The target was a HicB family protein from an Elusimicrobiota bacterium, possibly a single domain of it. Its binding site combined a helical face, an adjacent strand and a nearby loop, and the binder was a nanobody.

Target sequence: MTRSDLALSCVIVRQPKGFTALCLDLDVASEGLSAAKAKRMLQEAVEFYLDSAIENNLPYLRHVPKAQDPRQTSPDSVIEEFVMRVGLAVQARA

Starting nanobody: QVQLVESGGGLVQPGGSLRLSCAASGFTYSPDGMGWYRQAPGKQRELVARFFGFRFPKYADSVKGRFTISGDNAKNTVYLQMNSLKPEDTAVYYCNAVRFRRGSSLIFYDYWGQGTQVTVSS

Computed backbone of the complex, before any changes:
């Protein structure tokens, strides 16, 4: 069994009533009333998304276009940028 | 309104078995994943077992070989068969369901039941 780590670029964006965590390499997001909750929920979302996509042999990378990237469109609302590392068991091959 | 209803908790002796059930209602389409988490007093909630797409079960290491998750996709229901129960399995067990919705991004939502107590004691 081969284990792979993915390094995924992520941001936390302040919203009027909470926070959005966005994974820029997967275009997957989560929401929370606190930044910490949004970030934790994003970790769960990314793990679920990748497990599902890999087990179904689906492409999973889907980068947020620069024109839609909050670092470009709403930089004052971006309160954090971080890298999320996700370990994968690479067992299924086409 | 999404509702998750757990059943099957209770008191059992070490080495015994229990079967938990969780039925989800109020979903227009089947959830993208369902599963079970647990929380013991003074501890953080932890994953026990989950499906995504009612396939591909994932288990916590502490329960592998003893617990089995199964499901009925047509009824949006998951079960947790718990065998060889140990005192450290004592916790409130929560049913969880998750959905992804496409907006501009794929947005993750989760839903939780009220929990059911499992107590493993002599």
């Amino acid at each position: 069994m081969t284990r792979s780590d993915l390094a995924l670029s992520c941001v936390i964006v302040r919203q009027p009533k909470g926070f959005t965590a966005l994974c820029l390499d997967l275009d997957v997001a989560s929401e929370g009333l606190s930044a910490a909750k949004a970030k934790r929920m994003l970790q769960e979302a990314v793990e679920f998304y990748l497990d599902s996509a890999i087990e179904n042999n689906l492409p999973y990378l889907r980068h947020v276009p620069k024109a839609q990237d909050p670092r470009q469109t709403s930089p004052d609302s971006v309160i954090e940028e971080f890298v999320m590392r996700v370990g994968l068991a690479v067992q299924a091959r086409a | 309104q999404v509702q998750l209803v757990e059943s099957g908790g209770g008191l059992v002796q070490p080495g015994g078995s229990l079967r938990l059930s969780c039925a989800a209602s109020g979903f227009t389409y089947s959830p993208d994943g369902m599963g079970w988490y647990r929380q013991a007093p003074g501890k953080q909630r932890e994953l026990v077992a989950r499906f995504f797409g009612f396939r591909f079960p994932k288990y916590a290491d502490s329960v592998k070989g003893r617990f089995t998750i199964s499901g009925d996709n047509a009824k949006n229901t998951v079960y947790l068969q718990m065998n060889s129960l140990k005192p450290e399995d004592t916790a409130v067990y929560y049913c969880n369901a998750v959905r992804f919705r496409r907006g501009s991004s794929l947005i993750f939502y989760d839903y939780w039941g009220q929990g059911t107590q499992v107590t493993v004691s002599s």

All structures and binding effects here were model predictions, and experiments might show otherwise. Numbering runs sequentially along each chain, not by an antibody scheme.

In the starting model, binder D32, F52, V98 and F100 gathered around F48 on the target helix. In the binder's CDR3 loop, L106 and F108 made backbone hydrogen bonds to the target strand, while CDR2 lay against target D51, S52, E55 and N56. Each step mutated the working design, meaning the best design so far, and was compared with it.

## Step 1: R55H+S105N+Y109W

R55H+S105N+Y109W, placed in the starting design, seemed highly unfavorable to predicted binding. Binder R55 had hydrogen-bonded to target N56, and binder S105 to target D27, while binder Y109 only grazed target E31. The variant could not be placed reliably on the target. Disturbed hydrogen bonds were a plausible cause, but no mutation could be singled out.

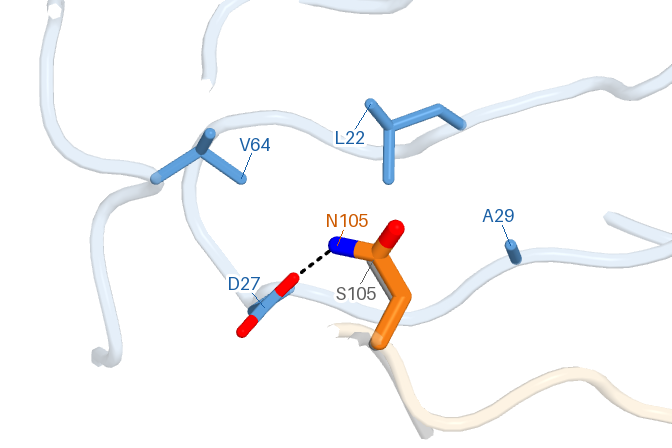
S105N near target L22, D27 and A29, with the old side chain gray, the new one orange and target residues blue. Here and below, any dashes link polar atoms that lie close in one sampled model; some don't hold up in repeat predictions, and the text doesn't count them.

## Step 2: L106G

Next came L106G, which greatly worsened predicted binding. The leucine had rested against target V28 and Y49 while its backbone bonded to target D27 and A29. Glycine can make the same backbone bonds, yet no dependable complex emerged, suggesting that the side chain's packing or its restraint of the loop mattered.

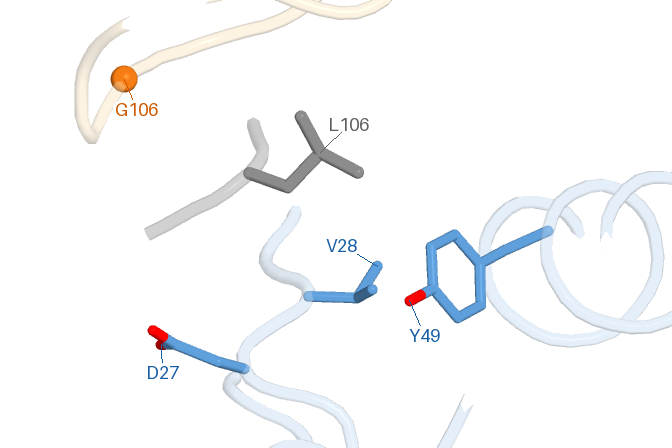
L106G, laid onto the earlier design's pose, with target D27, V28 and Y49.

## Step 3: L106H

According to the model, L106H likely diminished binding severely. Histidine offered bulk, but the binding arrangement was again uncertain. A flat, polar ring was probably a poor substitute for leucine against target V28 and Y49.

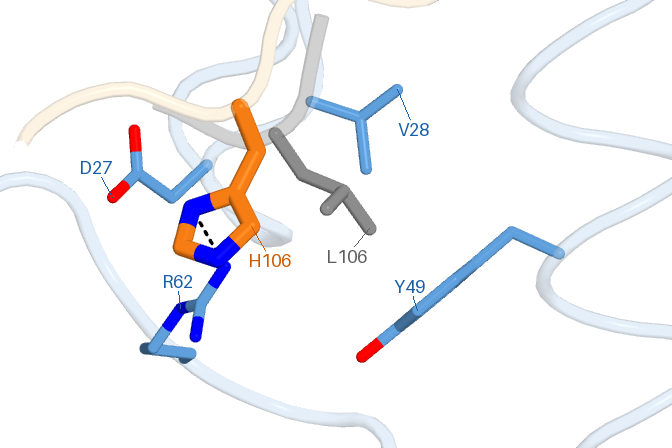
L106H beside target D27, V28, Y49 and R62.

## Step 4: F100N+S104D+F108T

With F100N+S104D+F108T, the binder was predicted to fall far short of the working design. Binder F100 had covered target A45, F48 and Y49, and binder F108 had covered target M41, E44 and A45. No convincing complex formed. Small polar replacements probably stripped away this packing, and the new aspartate may also have been repelled by target D27.

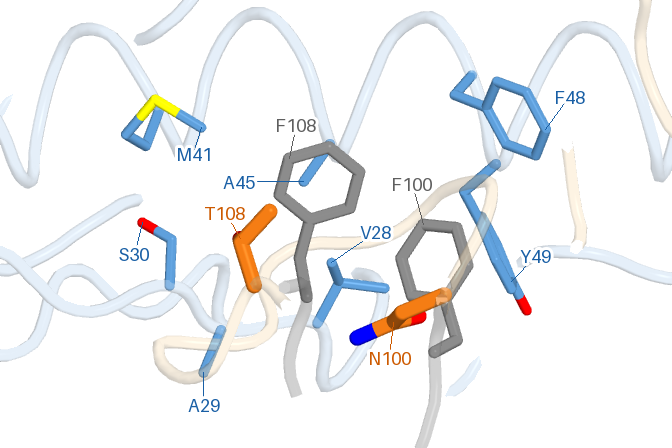
F108T and F100N, laid onto the earlier design's pose, with target M41, A45, F48 and Y49.

## Step 5: S104P+Y109F+D110N

It seemed that S104P+Y109F+D110N left predicted affinity lower. Binder N110 stayed against target M41 and replaced a like-charge encounter with target E44 by a hydrogen bond, while binder P104 and F109 remained peripheral. Elsewhere, binder R50 gained packing on target F48 and binder F52 lost it on target D51. These contacts did not clearly explain the decline.

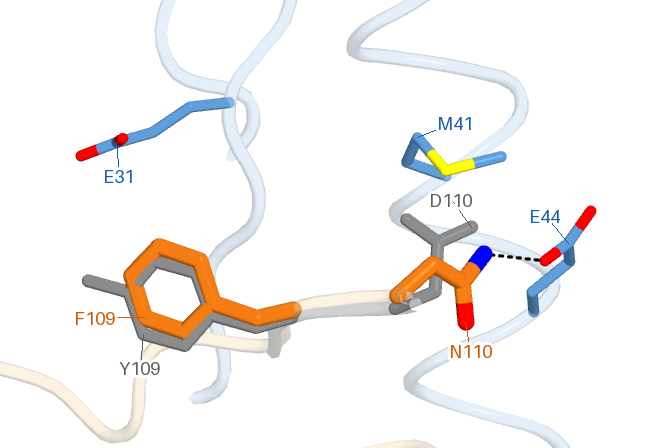
D110N and Y109F with target E31, M41 and E44.

## Step 6: V98L+F100L+S105R

The computed affinity of V98L+F100L+S105R came out far behind the working design. The leucines reshaped the surface that had met target F48, and arginine replaced a serine bonded to target D27. Although the new charge looked complementary, the model found no trustworthy fit, perhaps because shape mattered more here.

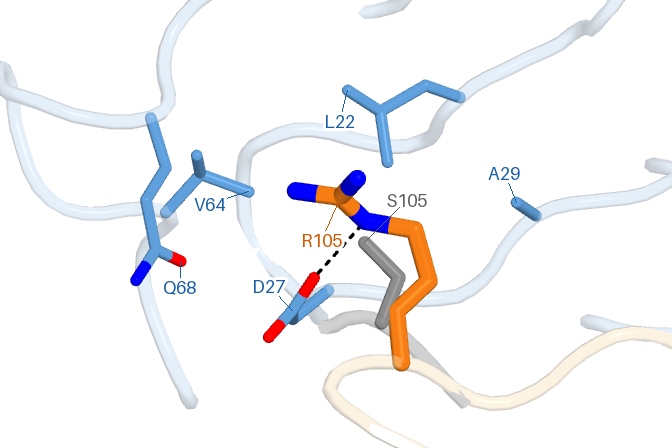
S105R among target L22, D27, A29, V64 and Q68.

## Step 7: R50M+F52T+Y109R

In the model, R50M+F52T+Y109R appeared strongly unfavorable to binding. Binder R50 had formed a salt bridge with target D51, and binder F52 had lain across target F48, D51 and S52. Removing that charge and ring together may have undermined CDR2, but without a reliable structure a contribution from Y109R could not be excluded.

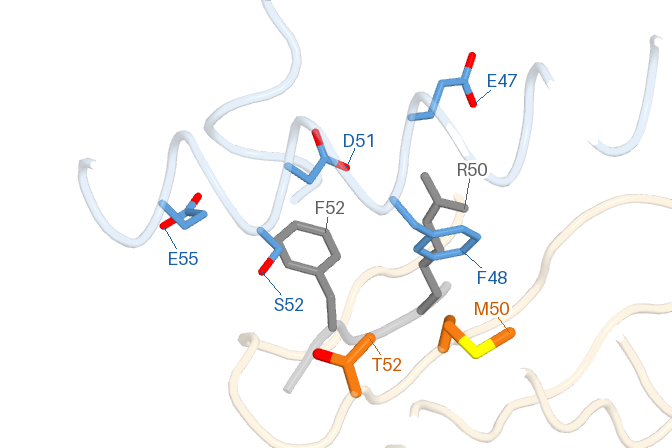
F52T and R50M facing target F48, D51, S52 and E55.

## Step 8: R55T+L106I+F108V

Consider R55T+L106I+F108V, which sharply worsened predicted binding. The variant lacked the arginine that had reached target N56, and its placement was unresolved. Both CDR3 replacements stayed hydrophobic, but they branch close to the backbone and may have fitted poorly against target Y49 and A45.

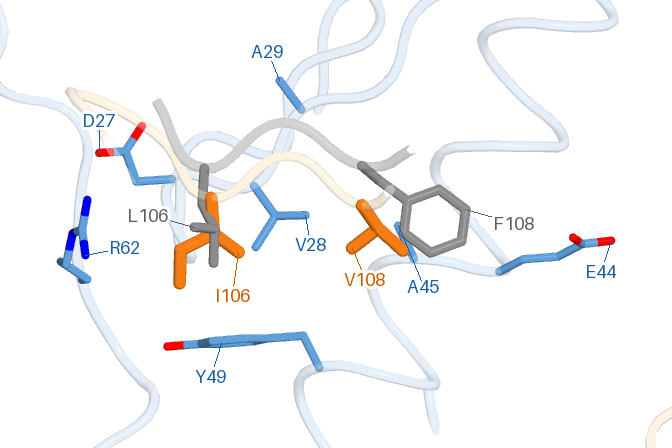
L106I and F108V with target V28, A29, E44, A45 and Y49.

## Step 9: G33I+F56K+L106Y

By the model's account, G33I+F56K+L106Y likely weakened binding greatly. Binder G33 had skimmed target F48, and binder F56 had leaned on target E55. No clear binding mode remained. Added bulk from isoleucine, or from tyrosine in the leucine's place beside target V28, could have crowded the interface.

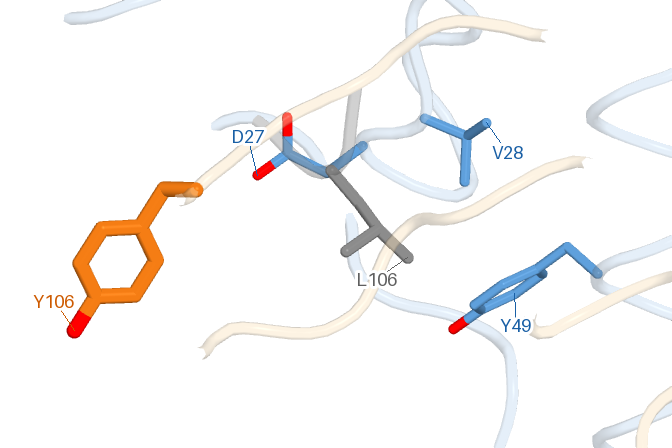
L106Y, laid onto the earlier design's pose, with target D27, V28 and Y49.

## Step 10: K58R+V98E+L106W

The K58R+V98E+L106W binder heavily underperformed the working design in the prediction. Binder K58 had scarcely reached target D51, so the other mutations were likelier causes: glutamate put a charge where valine had met target F48, and tryptophan was much larger than the leucine. The complex was too uncertain to distinguish these explanations.

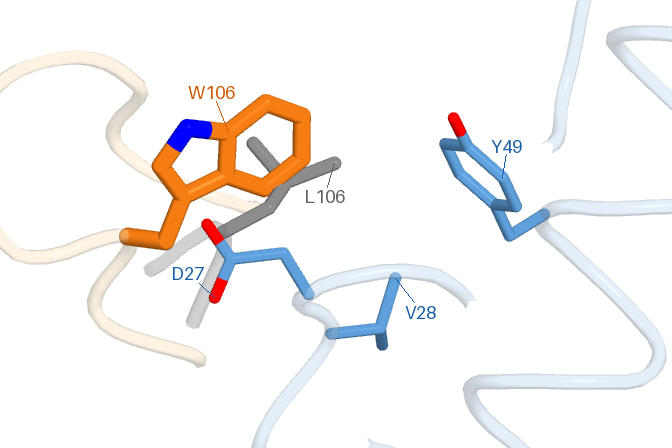
L106W, laid onto the earlier design's pose, with target D27, V28 and Y49.

## Step 11: F52R

F52R appeared to leave predicted affinity higher. Arginine preserved the phenylalanine's packing against target F48, D51 and S52 and added salt bridges to target D51 and E55. Its long carbon chain and charged tip plausibly suited this boundary between aromatic and acidic surface. The F52R variant became the working design.

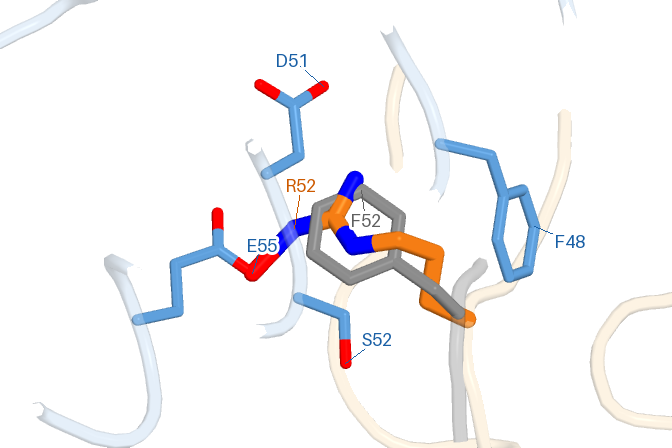
F52R against target F48, D51, S52 and E55.

## Step 12: F51M+L106K+F108Y

Set against the new working design, F51M+L106K+F108Y came out far behind in modelled affinity. Binder M51 and Y108 kept their predecessors' contacts. Binder K106 still reached target A29 and Y49, but lost packing on target V28 and the backbone bond to target D27, and brought positive charge near target R62. Binder S105 also lost its packing on target D27. The lysine was therefore the likeliest cause.

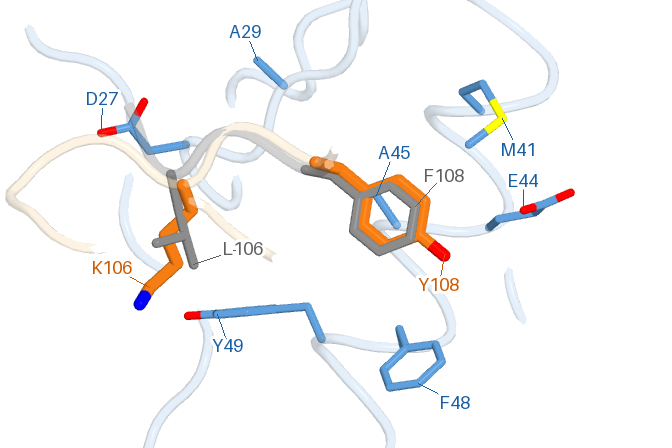
F108Y and L106K with target D27, A29, M41, E44 and Y49.

## Step 13: F108I

On its own, F108I seemed very unfavorable to predicted binding. The phenylalanine had spanned target M41, E44 and A45 while its backbone bonded to target A29. With isoleucine the model could not settle on a complex, suggesting that hydrophobicity alone did not replace the ring's reach and flat shape.

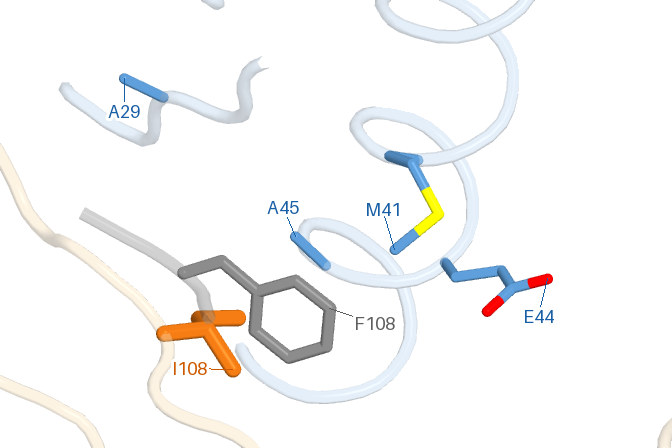
F108I near target A29, M41, E44 and A45.

## Step 14: R52A+G53N+D110E

Then came R52A+G53N+D110E, which left predicted binding about the same. Binder A52 lost the salt bridges and only brushed target F48. Binder N53 made light contact with target S52, where glycine had made no steady contact, and binder E110 stayed on target M41 and near the like-charged target E44. The contacts did not explain why losing the arginine was tolerated. The working design kept R52.

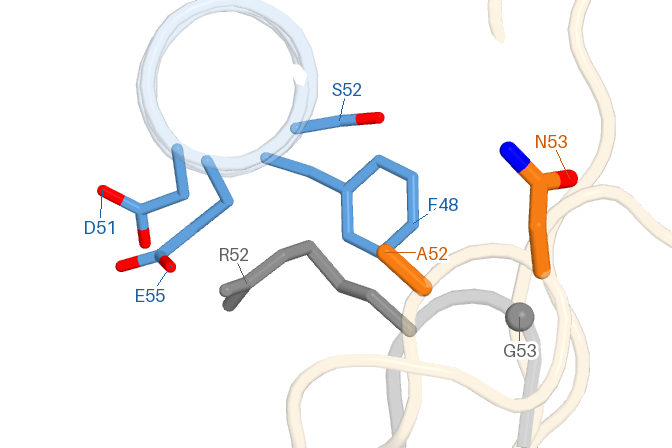
R52A and G53N with target F48, D51, S52 and E55.

## Step 15: F51T+F56I+F108Y

From what the model said, F51T+F56I+F108Y likely had little effect on binding, and it was not kept. Binder T51 lost a marginal contact with target F48, and binder I56 touched target E55 more lightly than phenylalanine had. Binder Y108 retained its backbone bond and helix packing, consistent with either ring serving there and with L106K having caused the decline in step 12.

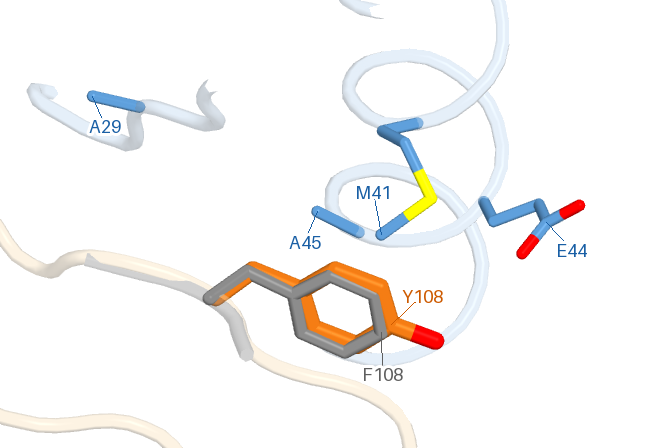
F108Y against target A29, M41, E44 and A45.

## Step 16: F51I+F100W+L106K

The binder carrying F51I+F100W+L106K was predicted to do far worse than the working design. It again lacked the leucine beside target V28 and Y49, and no credible docking emerged. Tryptophan may have been too large against target A45 and F48, but the accompanying mutations left that question open.

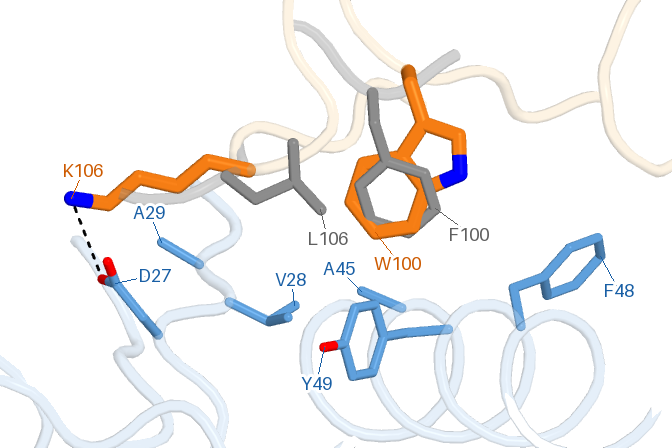
L106K and F100W with target D27, V28, A45, F48 and Y49.

## Step 17: L106G

L106G, now tried alongside binder R52, seemed to leave predicted affinity much lower. As in step 2, the side chain serving target V28 and Y49 was gone and the binder's position became uncertain. The added salt bridges in CDR2 apparently could not compensate.

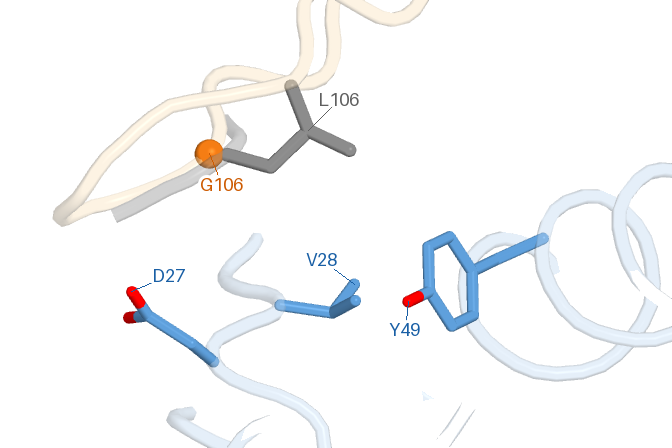
L106G beside target D27, V28 and Y49.

## Step 18: S104G

The computed affinity of S104G came out about even with the working design. Serine had only skirted target D27, R62 and Q68, and glycine still skirted the first two. This side chain seemed to contribute little, and the mutation was not adopted here.

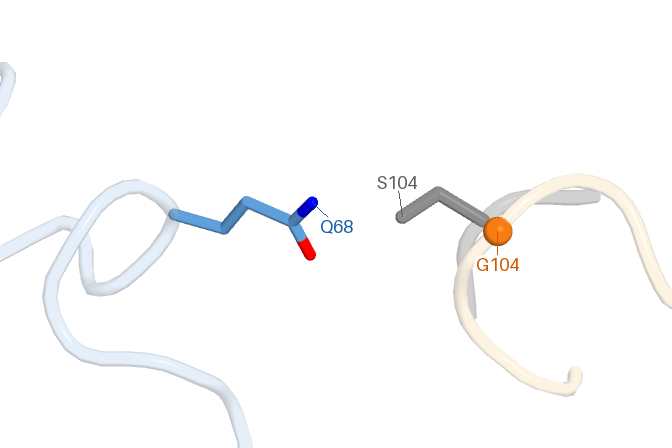
S104G near target Q68.

## Step 19: R50L+G53N+S104G

Placed in the working design, R50L+G53N+S104G seemed favorable to predicted binding. Binder R50 by then packed against target F48 without its original salt bridge, and leucine kept that packing with a nonpolar side chain. Binder N53 gained a hydrogen bond to target S52, while binder G104 stayed peripheral. Since S104G alone had been neutral, the gain probably came from R50L, G53N or the combination. All three were kept.

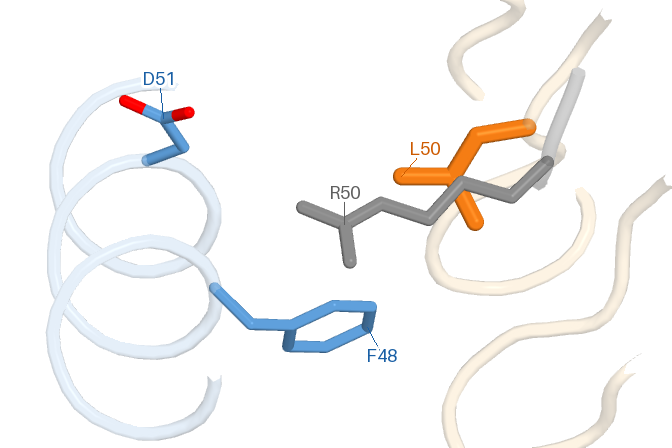
R50L beside target F48 and D51.

## The resulting design

The best design overall carried R50L+F52R+G53N+S104G. Its predicted binding was far better than that of the start, with moderate confidence in the modelled interface.

Final nanobody: QVQLVESGGGLVQPGGSLRLSCAASGFTYSPDGMGWYRQAPGKQRELVALFRNFRFPKYADSVKGRFTISGDNAKNTVYLQMNSLKPEDTAVYYCNAVRFRRGGSLIFYDYWGQGTQVTVSS

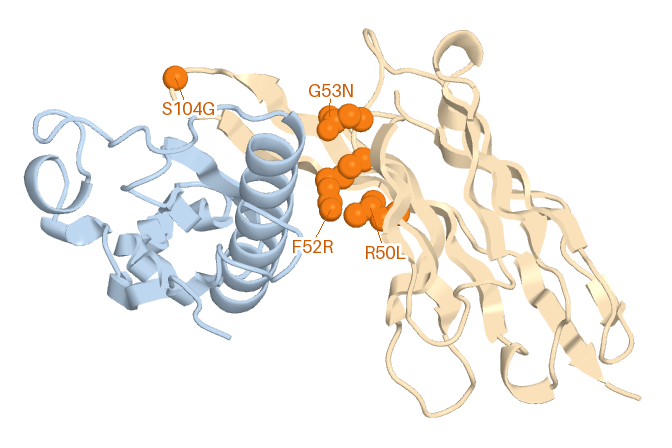
The whole final complex, with the target pale blue, the binder pale orange and side chains that differ from the start as orange spheres.

The predictions favored a CDR3 whose backbone paired with target D27 and A29, with leucine at binder position 106 and phenylalanine at 108, where tyrosine also appeared acceptable. Every variant replacing L106 fared far worse, as did F108I. Binder V98 and F100 supplied hydrophobic cover for target F48, and binder S105 and R55 supplied hydrogen bonds. These seemed worth preserving, although they were only mutated in combinations.

In CDR2, the predictions favored arginine over phenylalanine at 52, facing target D51 and E55, together with leucine at 50 and a hydrogen-bonding asparagine at 53. They argued against polar substitutions in the hydrophobic CDR3 contacts and against assuming that any hydrophobic shape would fit there. The room for predicted improvement lay along the target helix, where CDR2 could add polar contacts while keeping target F48 covered.